# Design review: a nanobody against a bacterial four-helix bundle protein

Target, a bacterial four-helix bundle protein: MTTEKFEFEDLLVWEKAVDFADLVLDKMERLDTTRKHYRIVEQMEAACTSIAMNIAEGKGRHFDKEYLQFLYYARGSMYETITLLKIINRRRWIQDHDYYLIRSQALDIGRMLNALIRAIRKRVPKK

Starting nanobody, numbered sequentially: EVQLVESGGGVVQPGGSLRLSCVASRIDYRLKRMAWYRQTPGNQRDWLATISRRGITFYADSVKGRFTVSRDNAKNTVYLQMNSLRPEDTALYYCRDLLDDYWGQGTLVTVSS

The predicted pose of the binder on its target:
Amino acid sequence: MTTEKFEFEDLLVWEKAVDFADLVLDKMERLDTTRKHYRIVEQMEAACTSIAMNIAEGKGRHFDKEYLQFLYYARGSMYETITLLKIINRRRWIQDHDYYLIRSQALDIGRMLNALIRAIRKRVPKK
Amino acid sequence: EVQLVESGGGVVQPGGSLRLSCVASRIDYRLKRMAWYRQTPGNQRDWLATISRRGITFYADSVKGRFTVSRDNAKNTVYLQMNSLRPEDTALYYCRDLLDDYWGQGTLVTVSS
């Protein structure tokens, strides 16, 4: 029985972000390119995995202000992921149906992340 | 070598419901991260929903709240429950294994009075 979890593992947005990163990593392994674009691939791998990692790290922080900052980092990593995805799509290294799939899942996570950011911001005292 | 097989399509009135199923042709092939798409004539296949092996779901805005993707891993089957169907939902519906990139042949859904 493995129902015991770290506190951040109860966040649906974290679980979706982990699954999203797995999908992106799989598609990066299958890019339609004649060769080695290791730097772009490494940038994408770092960006897409950082979304979930920043959510988890923020949840682990003692203060909501710190949590909020890491949620902003997670959103920034999502924007970086989408930017790299757009570049890869313009290069025709990924098929359109995969581009739109990944983008649509990112938008769903983005809406959840923004809702979480809003909720945490309300808990942080104003000056 | 692995073929995905969709079923459950048919003709239904607006507002009606249908449940589509997706199975693998080989009994030893376990369905992984799966997605549903649909296609109308002259258009690209549109993504509708994704379900991970662990049951994490994502939906396109056009079907959110009306369609539900689910799976039964014991039966090795993925489902698409389609409610509140509209004429614009008329399309050929495909399932796809996102990891191994297998597609089904499609099942036709027609929504008309």
């Amino acid at each position: 029985m493995t129902t015991e979890k770290f506190e951040f593992e109860d966040l649906l947005v974290w679980e979706k972000a982990v699954d999203f990163a797995d999908l992106v990593l799989d598609k990066m392994e299958r890019l339609d390119t004649t060769r080695k674009h290791y730097r772009i691939v490494e940038q994408m791998e770092a960006a897409c995995t950082s979304i979930a990692m920043n959510i988890a790290e923020g949840k682990g922080r003692h203060f909501d202000k710190e949590y909020l900052q890491f949620l902003y980092y997670a959103r920034g990593s999502m924007y970086e992921t989408i930017t790299l995805l757009k570049i890869i799509n313009r290069r025709r290294w990924i098929q359109d149906h995969d581009y739109y799939l990944i983008r649509s899942q990112a938008l769903d996570i983005g809406r959840m992340l923004n809702a979480l950011i809003r909720a945490i911001r309300k808990r942080v005292p104003k000056k | 070598e692995v073929q995905l097989v969709e079923s459950g399509g048919g003709v239904v009135q607006p507002g009606g419901s249908l449940r589509l199923s997706c199975v693998a042709s080989r009994i030893d092939y376990r369905l992984k991260r799966m997605a549903w798409y649909r296609q109308t004539p002259g258009n690209q296949r549109d993504w509708l929903a994704t379900i991970s092996r662990r049951g994490i779901t994502f939906y396109a805005d056009s079907v959110k709240g009306r369609f539900t993707v689910s799976r039964d891993n014991a039966k090795n089957t993925v489902y698409l429950q389609m409610n509140s169907l509209r004429p614009e939902d008329t399309a050929l519906y495909y399932c796809r294994d996102l990891l191994d990139d297998y597609w089904g042949q499609g099942t036709l859904v027609t929504v008309s009075s």

All structures here are modeled, and all binding outcomes are predictions drawn from them rather than measurements.

## Round 1: Ile56→Tyr

The predicted grip of the Ile56→Tyr variant loosens sharply. In the binder's CDR2 loop, Ile56 rests against target Glu15 and Lys16. Tyrosine yields no reliable binding arrangement, perhaps because its ring is too large. The starting nanobody remains the working design.

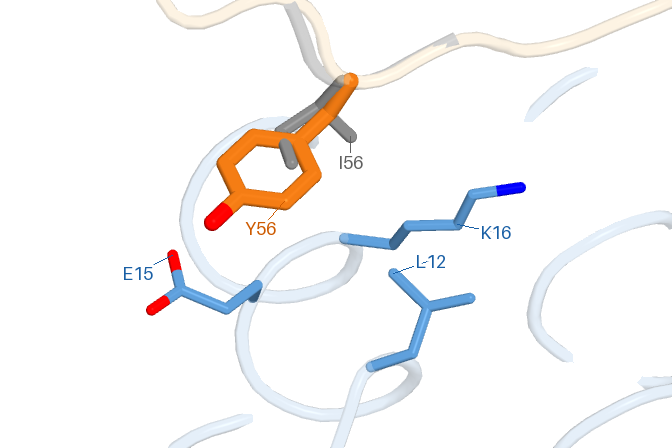
Ile56→Tyr, with the old side chain gray, the new one orange, and target Leu12, Glu15 and Lys16 blue. Dashes in these pictures mark polar contacts in a single prediction; the text goes by what most predictions agree on, which may be fewer bonds.

## Round 2: Phe58→Leu

With Phe58→Leu, predicted affinity falls far below the working design's. Phe58, also in CDR2, touches target Lys16, Gln105, Asp108 and Ile109, spanning separate helices. The leucine variant cannot be placed with confidence, suggesting that a smaller hydrophobic group cannot stand in for the ring.

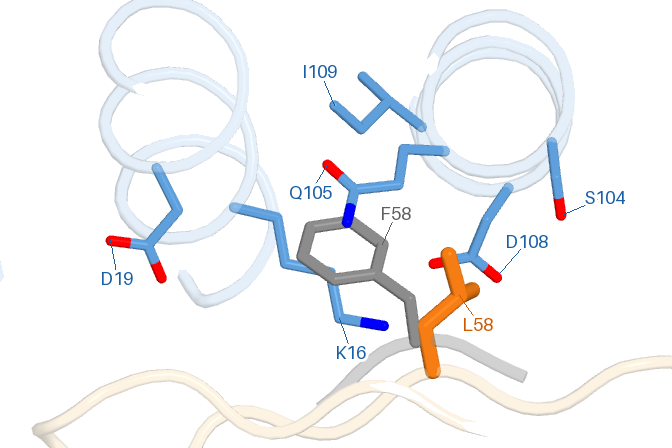
Phe58→Leu beside target Lys16, Gln105, Asp108 and Ile109.

## Round 3: Phe58→Pro

Phe58→Pro brings a large predicted loss in complex formation. No dependable complex emerges. Proline removes the ring that lies between target Lys16 and Ile109 and also constrains the backbone, and either effect could be responsible.

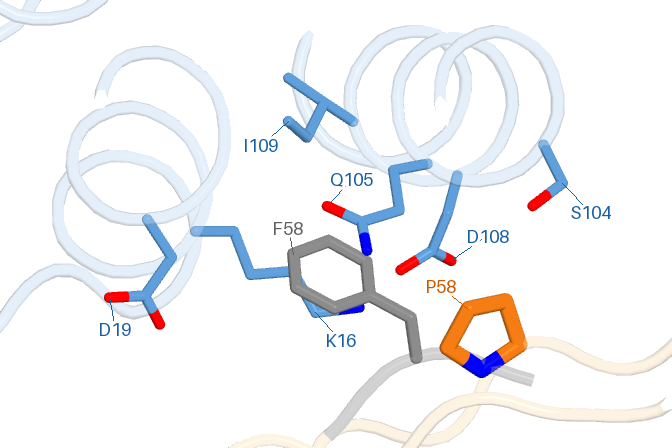
Phe58→Pro among target Lys16, Gln105, Asp108 and Ile109.

## Round 4: Thr50→Gln

The Thr50→Gln variant is expected to hold the target far more loosely. Thr50 in CDR2 sits against target Gln105 and hydrogen-bonds to it. Glutamine can form such bonds too, but the model finds no convincing fit, possibly because it reaches too far.

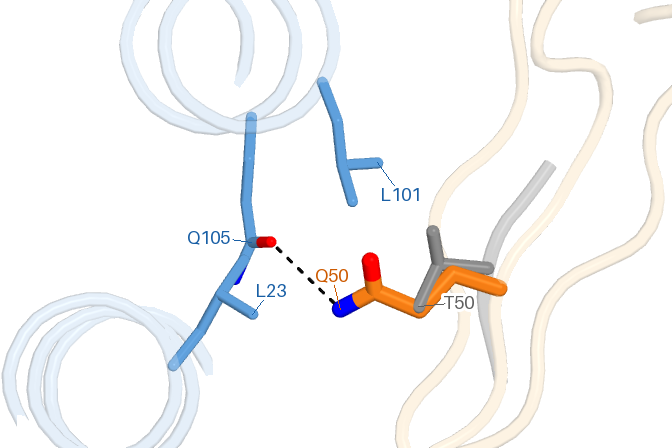
Thr50→Gln near target Leu23, Leu101 and Gln105.

## Round 5: Ile56→Trp

Ile56→Trp leaves computed affinity greatly diminished. Isoleucine's packing against target Glu15 and Lys16 gives way to an uncertain placement. Together with the tyrosine result, this suggests little room for an aromatic ring.

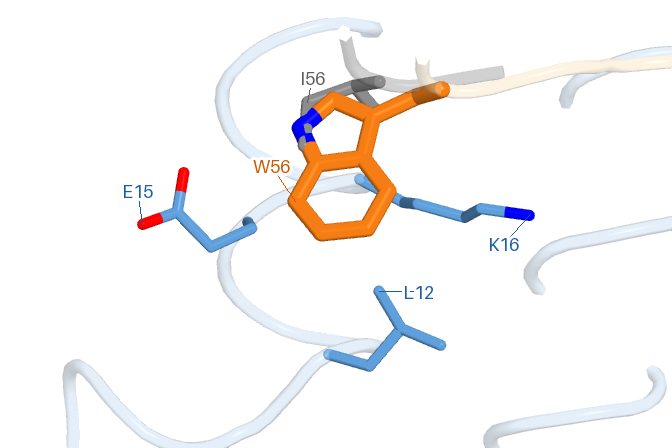
Ile56→Trp beside target Leu12, Glu15 and Lys16.

## Round 6: Thr50→Ala/Phe58→Leu

For Thr50→Ala/Phe58→Leu, the modeled consequence is a large loss in binding. Both original side chains touch target Gln105, and the variant has no trustworthy docking position. Alanine cannot keep threonine's hydrogen bond, but Phe58→Leu is damaging alone, so alanine's own effect is unknown.

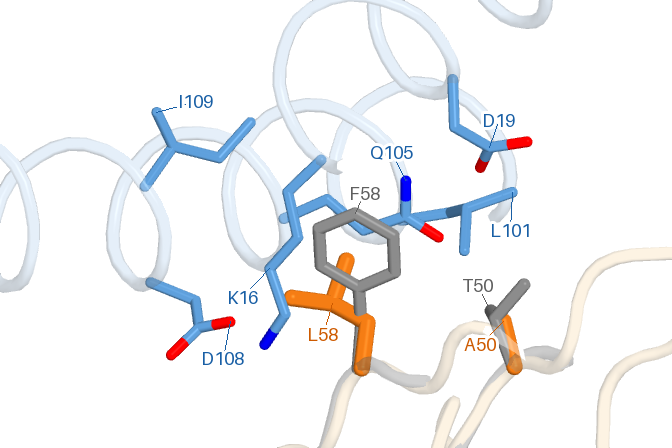
Thr50→Ala/Phe58→Leu overlaid on the earlier design's pose, with target Lys16, Leu101, Gln105 and Ile109.

## Round 7: Arg33→Phe

The predicted grip of the Arg33→Phe variant tightens. Arg33 in CDR1 forms salt bridges with target Asp19 and Asp22, hydrogen-bonds to the Asp19 backbone, and leans on Asp22 and Leu23. Phenylalanine gives up the polar links and lies against Asp19 and Leu23.

Target Asp19 finds new partners: binder Ser52 touches and hydrogen-bonds to it, and binder Arg54 adds a salt bridge. The gain plausibly comes from the ring supplying packing while CDR2 satisfies the charge. This variant becomes the working design.

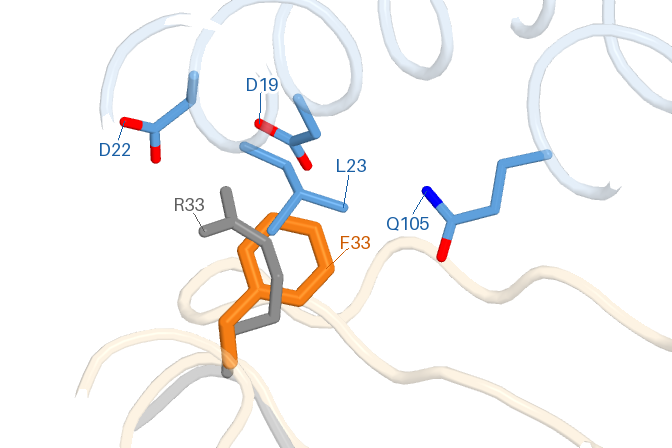
Arg33→Phe with target Asp19, Asp22, Leu23 and Gln105.

## Round 8: Thr50→Ile/Leu98→Phe

With Thr50→Ile/Leu98→Phe, predicted affinity drops far below that of the new working design. Leu98 in CDR3 nestles against target Leu23 and Leu101, its backbone hydrogen-bonded to target Lys27. Phenylalanine may crowd this patch, while isoleucine lacks a hydroxyl for target Gln105. The complex is too uncertain to interpret, and neither replacement is isolated.

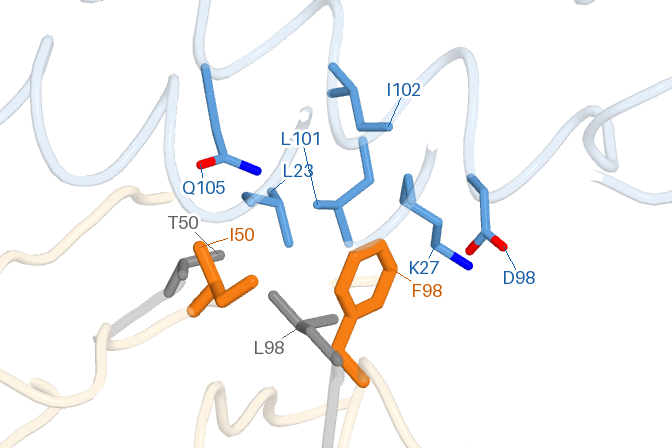
Thr50→Ile/Leu98→Phe near target Leu23, Lys27, Leu101 and Gln105.

## Round 9: Thr50→Lys

Thr50→Lys carries a large computed cost to complex formation. Threonine's close fit with target Gln105 gives way to no settled arrangement. As with glutamine, length may be the problem, here compounded by a charge that is costly to bury.

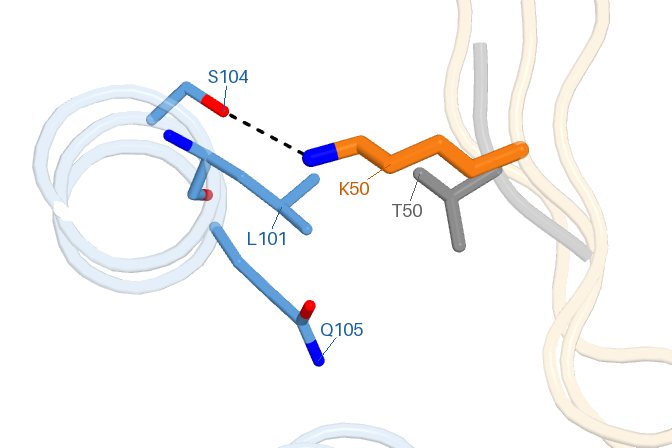
Thr50→Lys beside target Leu101, Ser104 and Gln105.

## Round 10: Thr50→His/Arg53→Asp

The modeled hold of the Thr50→His/Arg53→Asp variant weakens greatly. In the working design, CDR2's Arg53 forms a salt bridge with target Asp22. Aspartate could repel that residue, and histidine may be too bulky beside target Gln105. No reliable complex forms in the model, and the two effects cannot be separated.

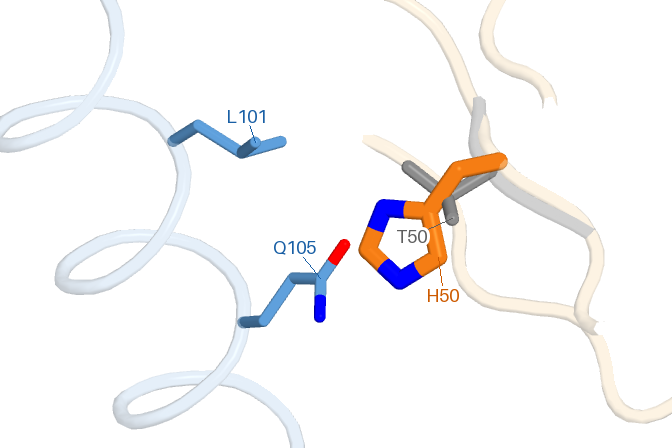
Thr50→His overlaid on the earlier design's pose, with target Leu101 and Gln105.

## Round 11: Thr50→Leu/Arg54→Tyr

Thr50→Leu/Arg54→Tyr leaves expected affinity much diminished. Binder Arg54 pairs with target Glu15 and Asp19, whose charges neutral tyrosine cannot balance, and leucine cannot reproduce threonine's hydrogen bond to target Gln105. Either could explain why the variant lacks a credible placement.

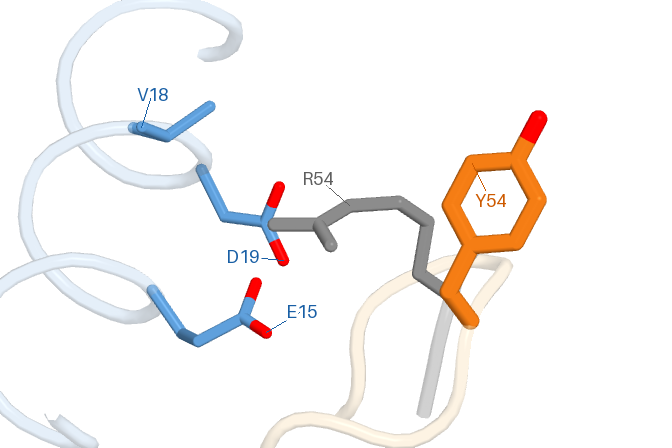
Arg54→Tyr overlaid on the earlier design's pose, with target Glu15, Val18 and Asp19.

## Round 12: Ile56→Phe/Arg96→Gln

The predicted consequence of Ile56→Phe/Arg96→Gln is a large loss in binding. Binder Ile56 now contacts target Asp19 as well as Glu15 and Lys16. Arg96 in CDR3, though near the target's positive Lys27, hydrogen-bonds to its His97 and forms a salt bridge with its Asp98. The variant's geometry is unresolved. Another ring at position 56 is a likely liability, but losing arginine's charge may also matter.

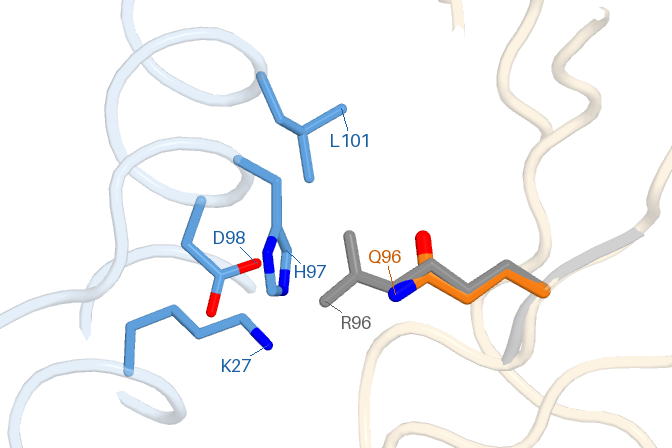
Arg96→Gln overlaid on the earlier design's pose, with target Lys27, His97, Asp98 and Leu101.

## Round 13: Arg54→Ala/Asp101→Glu

The computed grip of the Arg54→Ala/Asp101→Glu variant loosens sharply. Alanine surrenders the salt bridges to target Glu15 and Asp19 and makes no lasting contact. Binder Asp101 in CDR3 only grazes target His97, whereas the longer glutamate forms a salt bridge with target Lys27 but approaches the target's negative Asp98. The lost pairings and added repulsion probably outweigh the new bridge.

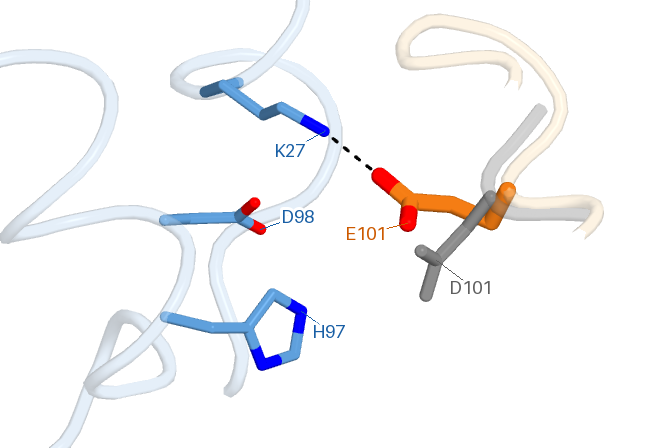
Asp101→Glu near target Lys27, His97 and Asp98.

## Round 14: Phe58→Met

With Phe58→Met, predicted affinity is far lower than the working design's. Methionine still touches target Lys16, Gln105, Asp108 and Ile109, but neighboring contacts shift. Binder Thr50 loses its packing against target Gln105, and binder Arg54 and Ile56 lose target Asp19, although Ile56 gains target Leu12. The rigid ring may therefore help seat the surrounding residues.

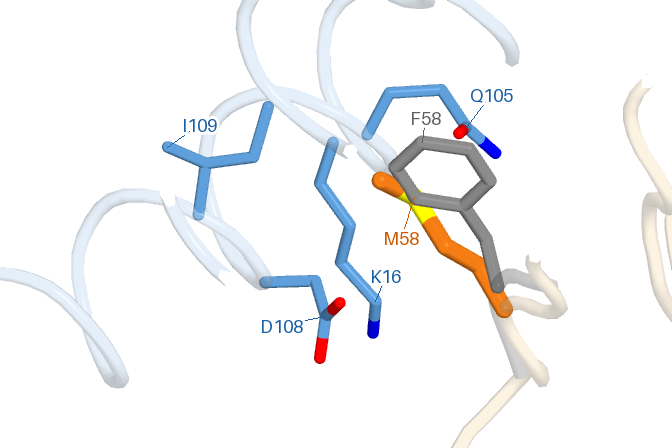
Phe58→Met among target Lys16, Gln105, Asp108 and Ile109.

## Round 15: Arg53→Tyr

Arg53→Tyr brings a large modeled loss in complex formation. Tyrosine cannot keep the salt bridge to target Asp22, and no clear binding mode emerges. The cause could be the lost charge, the added ring or both.

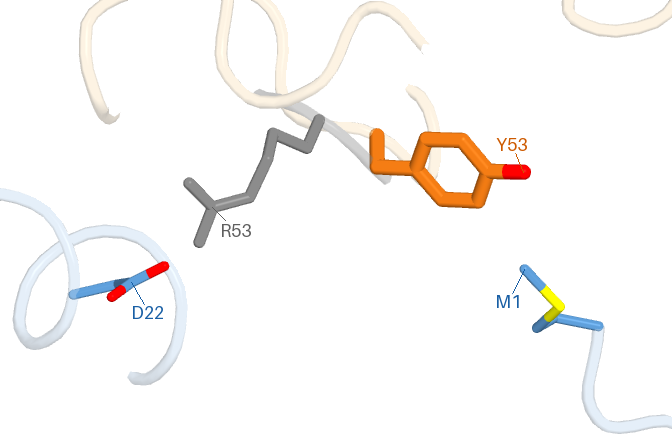
Arg53→Tyr with target Met1 and Asp22.

## Round 16: Arg53→Tyr/Arg54→Ser

The Arg53→Tyr/Arg54→Ser variant is predicted to grip far more weakly. It removes the arginines facing target Glu15, Asp19 and Asp22, and its position on the target is uncertain. Serine does not rescue the tyrosine replacement, so the working design still carries only Arg33→Phe.

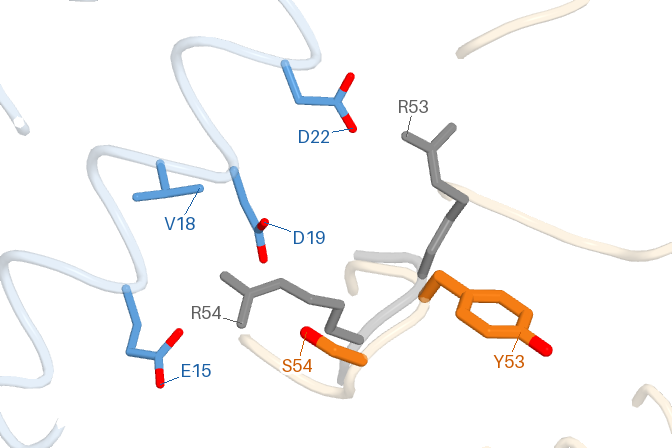
Arg53→Tyr/Arg54→Ser overlaid on the earlier design's pose, with target Glu15, Val18, Asp19 and Asp22.

## Round 17: Thr50→Ser/Arg53→Val

With Thr50→Ser/Arg53→Val, predicted affinity improves over the working design. Serine keeps the hydrogen bond to target Gln105 without threonine's packing, while valine gives up target Asp22 and makes no consistent contact. That salt bridge is thus dispensable here, hinting that tyrosine's trouble at position 53 is its shape. The contacts do not explain the gain, and neither replacement can be credited alone. Both are carried forward.

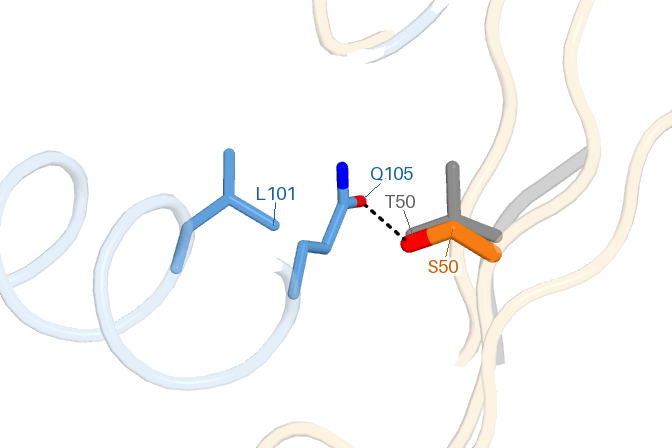
Thr50→Ser beside target Leu101 and Gln105.

## Arg33→Phe/Thr50→Ser/Arg53→Val

The best design combines these three replacements. It is predicted to bind far better than the starting nanobody, with moderate confidence in the modeled interface.

Final sequence: EVQLVESGGGVVQPGGSLRLSCVASRIDYRLKFMAWYRQTPGNQRDWLASISVRGITFYADSVKGRFTVSRDNAKNTVYLQMNSLRPEDTALYYCRDLLDDYWGQGTLVTVSS

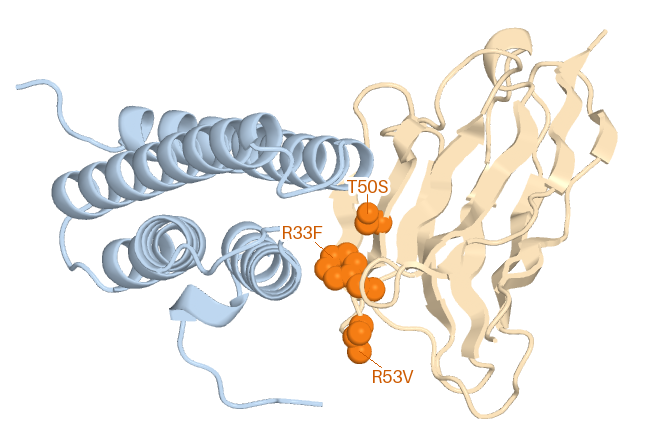
The whole final complex, with the target pale blue, the binder pale orange, and the side chains that differ from the start as orange spheres.

## What this target wants from a binder

The predictions favor a closely fitted CDR2: phenylalanine at binder position 58 between the helices bearing target Lys16 and Gln105, isoleucine at 56, and a small hydroxyl side chain at 50 to hydrogen-bond with Gln105. Along the target's acidic stretch, they favor binder Phe33 against Asp19, with Ser52 hydrogen-bonding to that residue and Arg54 pairing with both it and target Glu15. Position 53 can do without a charge, at least alongside Ser50.

Elsewhere, binder Trp47 and Leu98 cover target Leu101, binder Arg96 pairs with target Asp98, and framework Asp61 and Lys64 pair with target Arg111 and Asp108, respectively. These contacts persist from the starting model to the final one, though no round tests them individually.

The predictions argue against aromatic rings at binder position 56, long side chains at 50, tyrosine at 53, and leucine, proline or methionine at 58. Removing Arg54 also looks unfavorable, although that evidence comes only from paired replacements.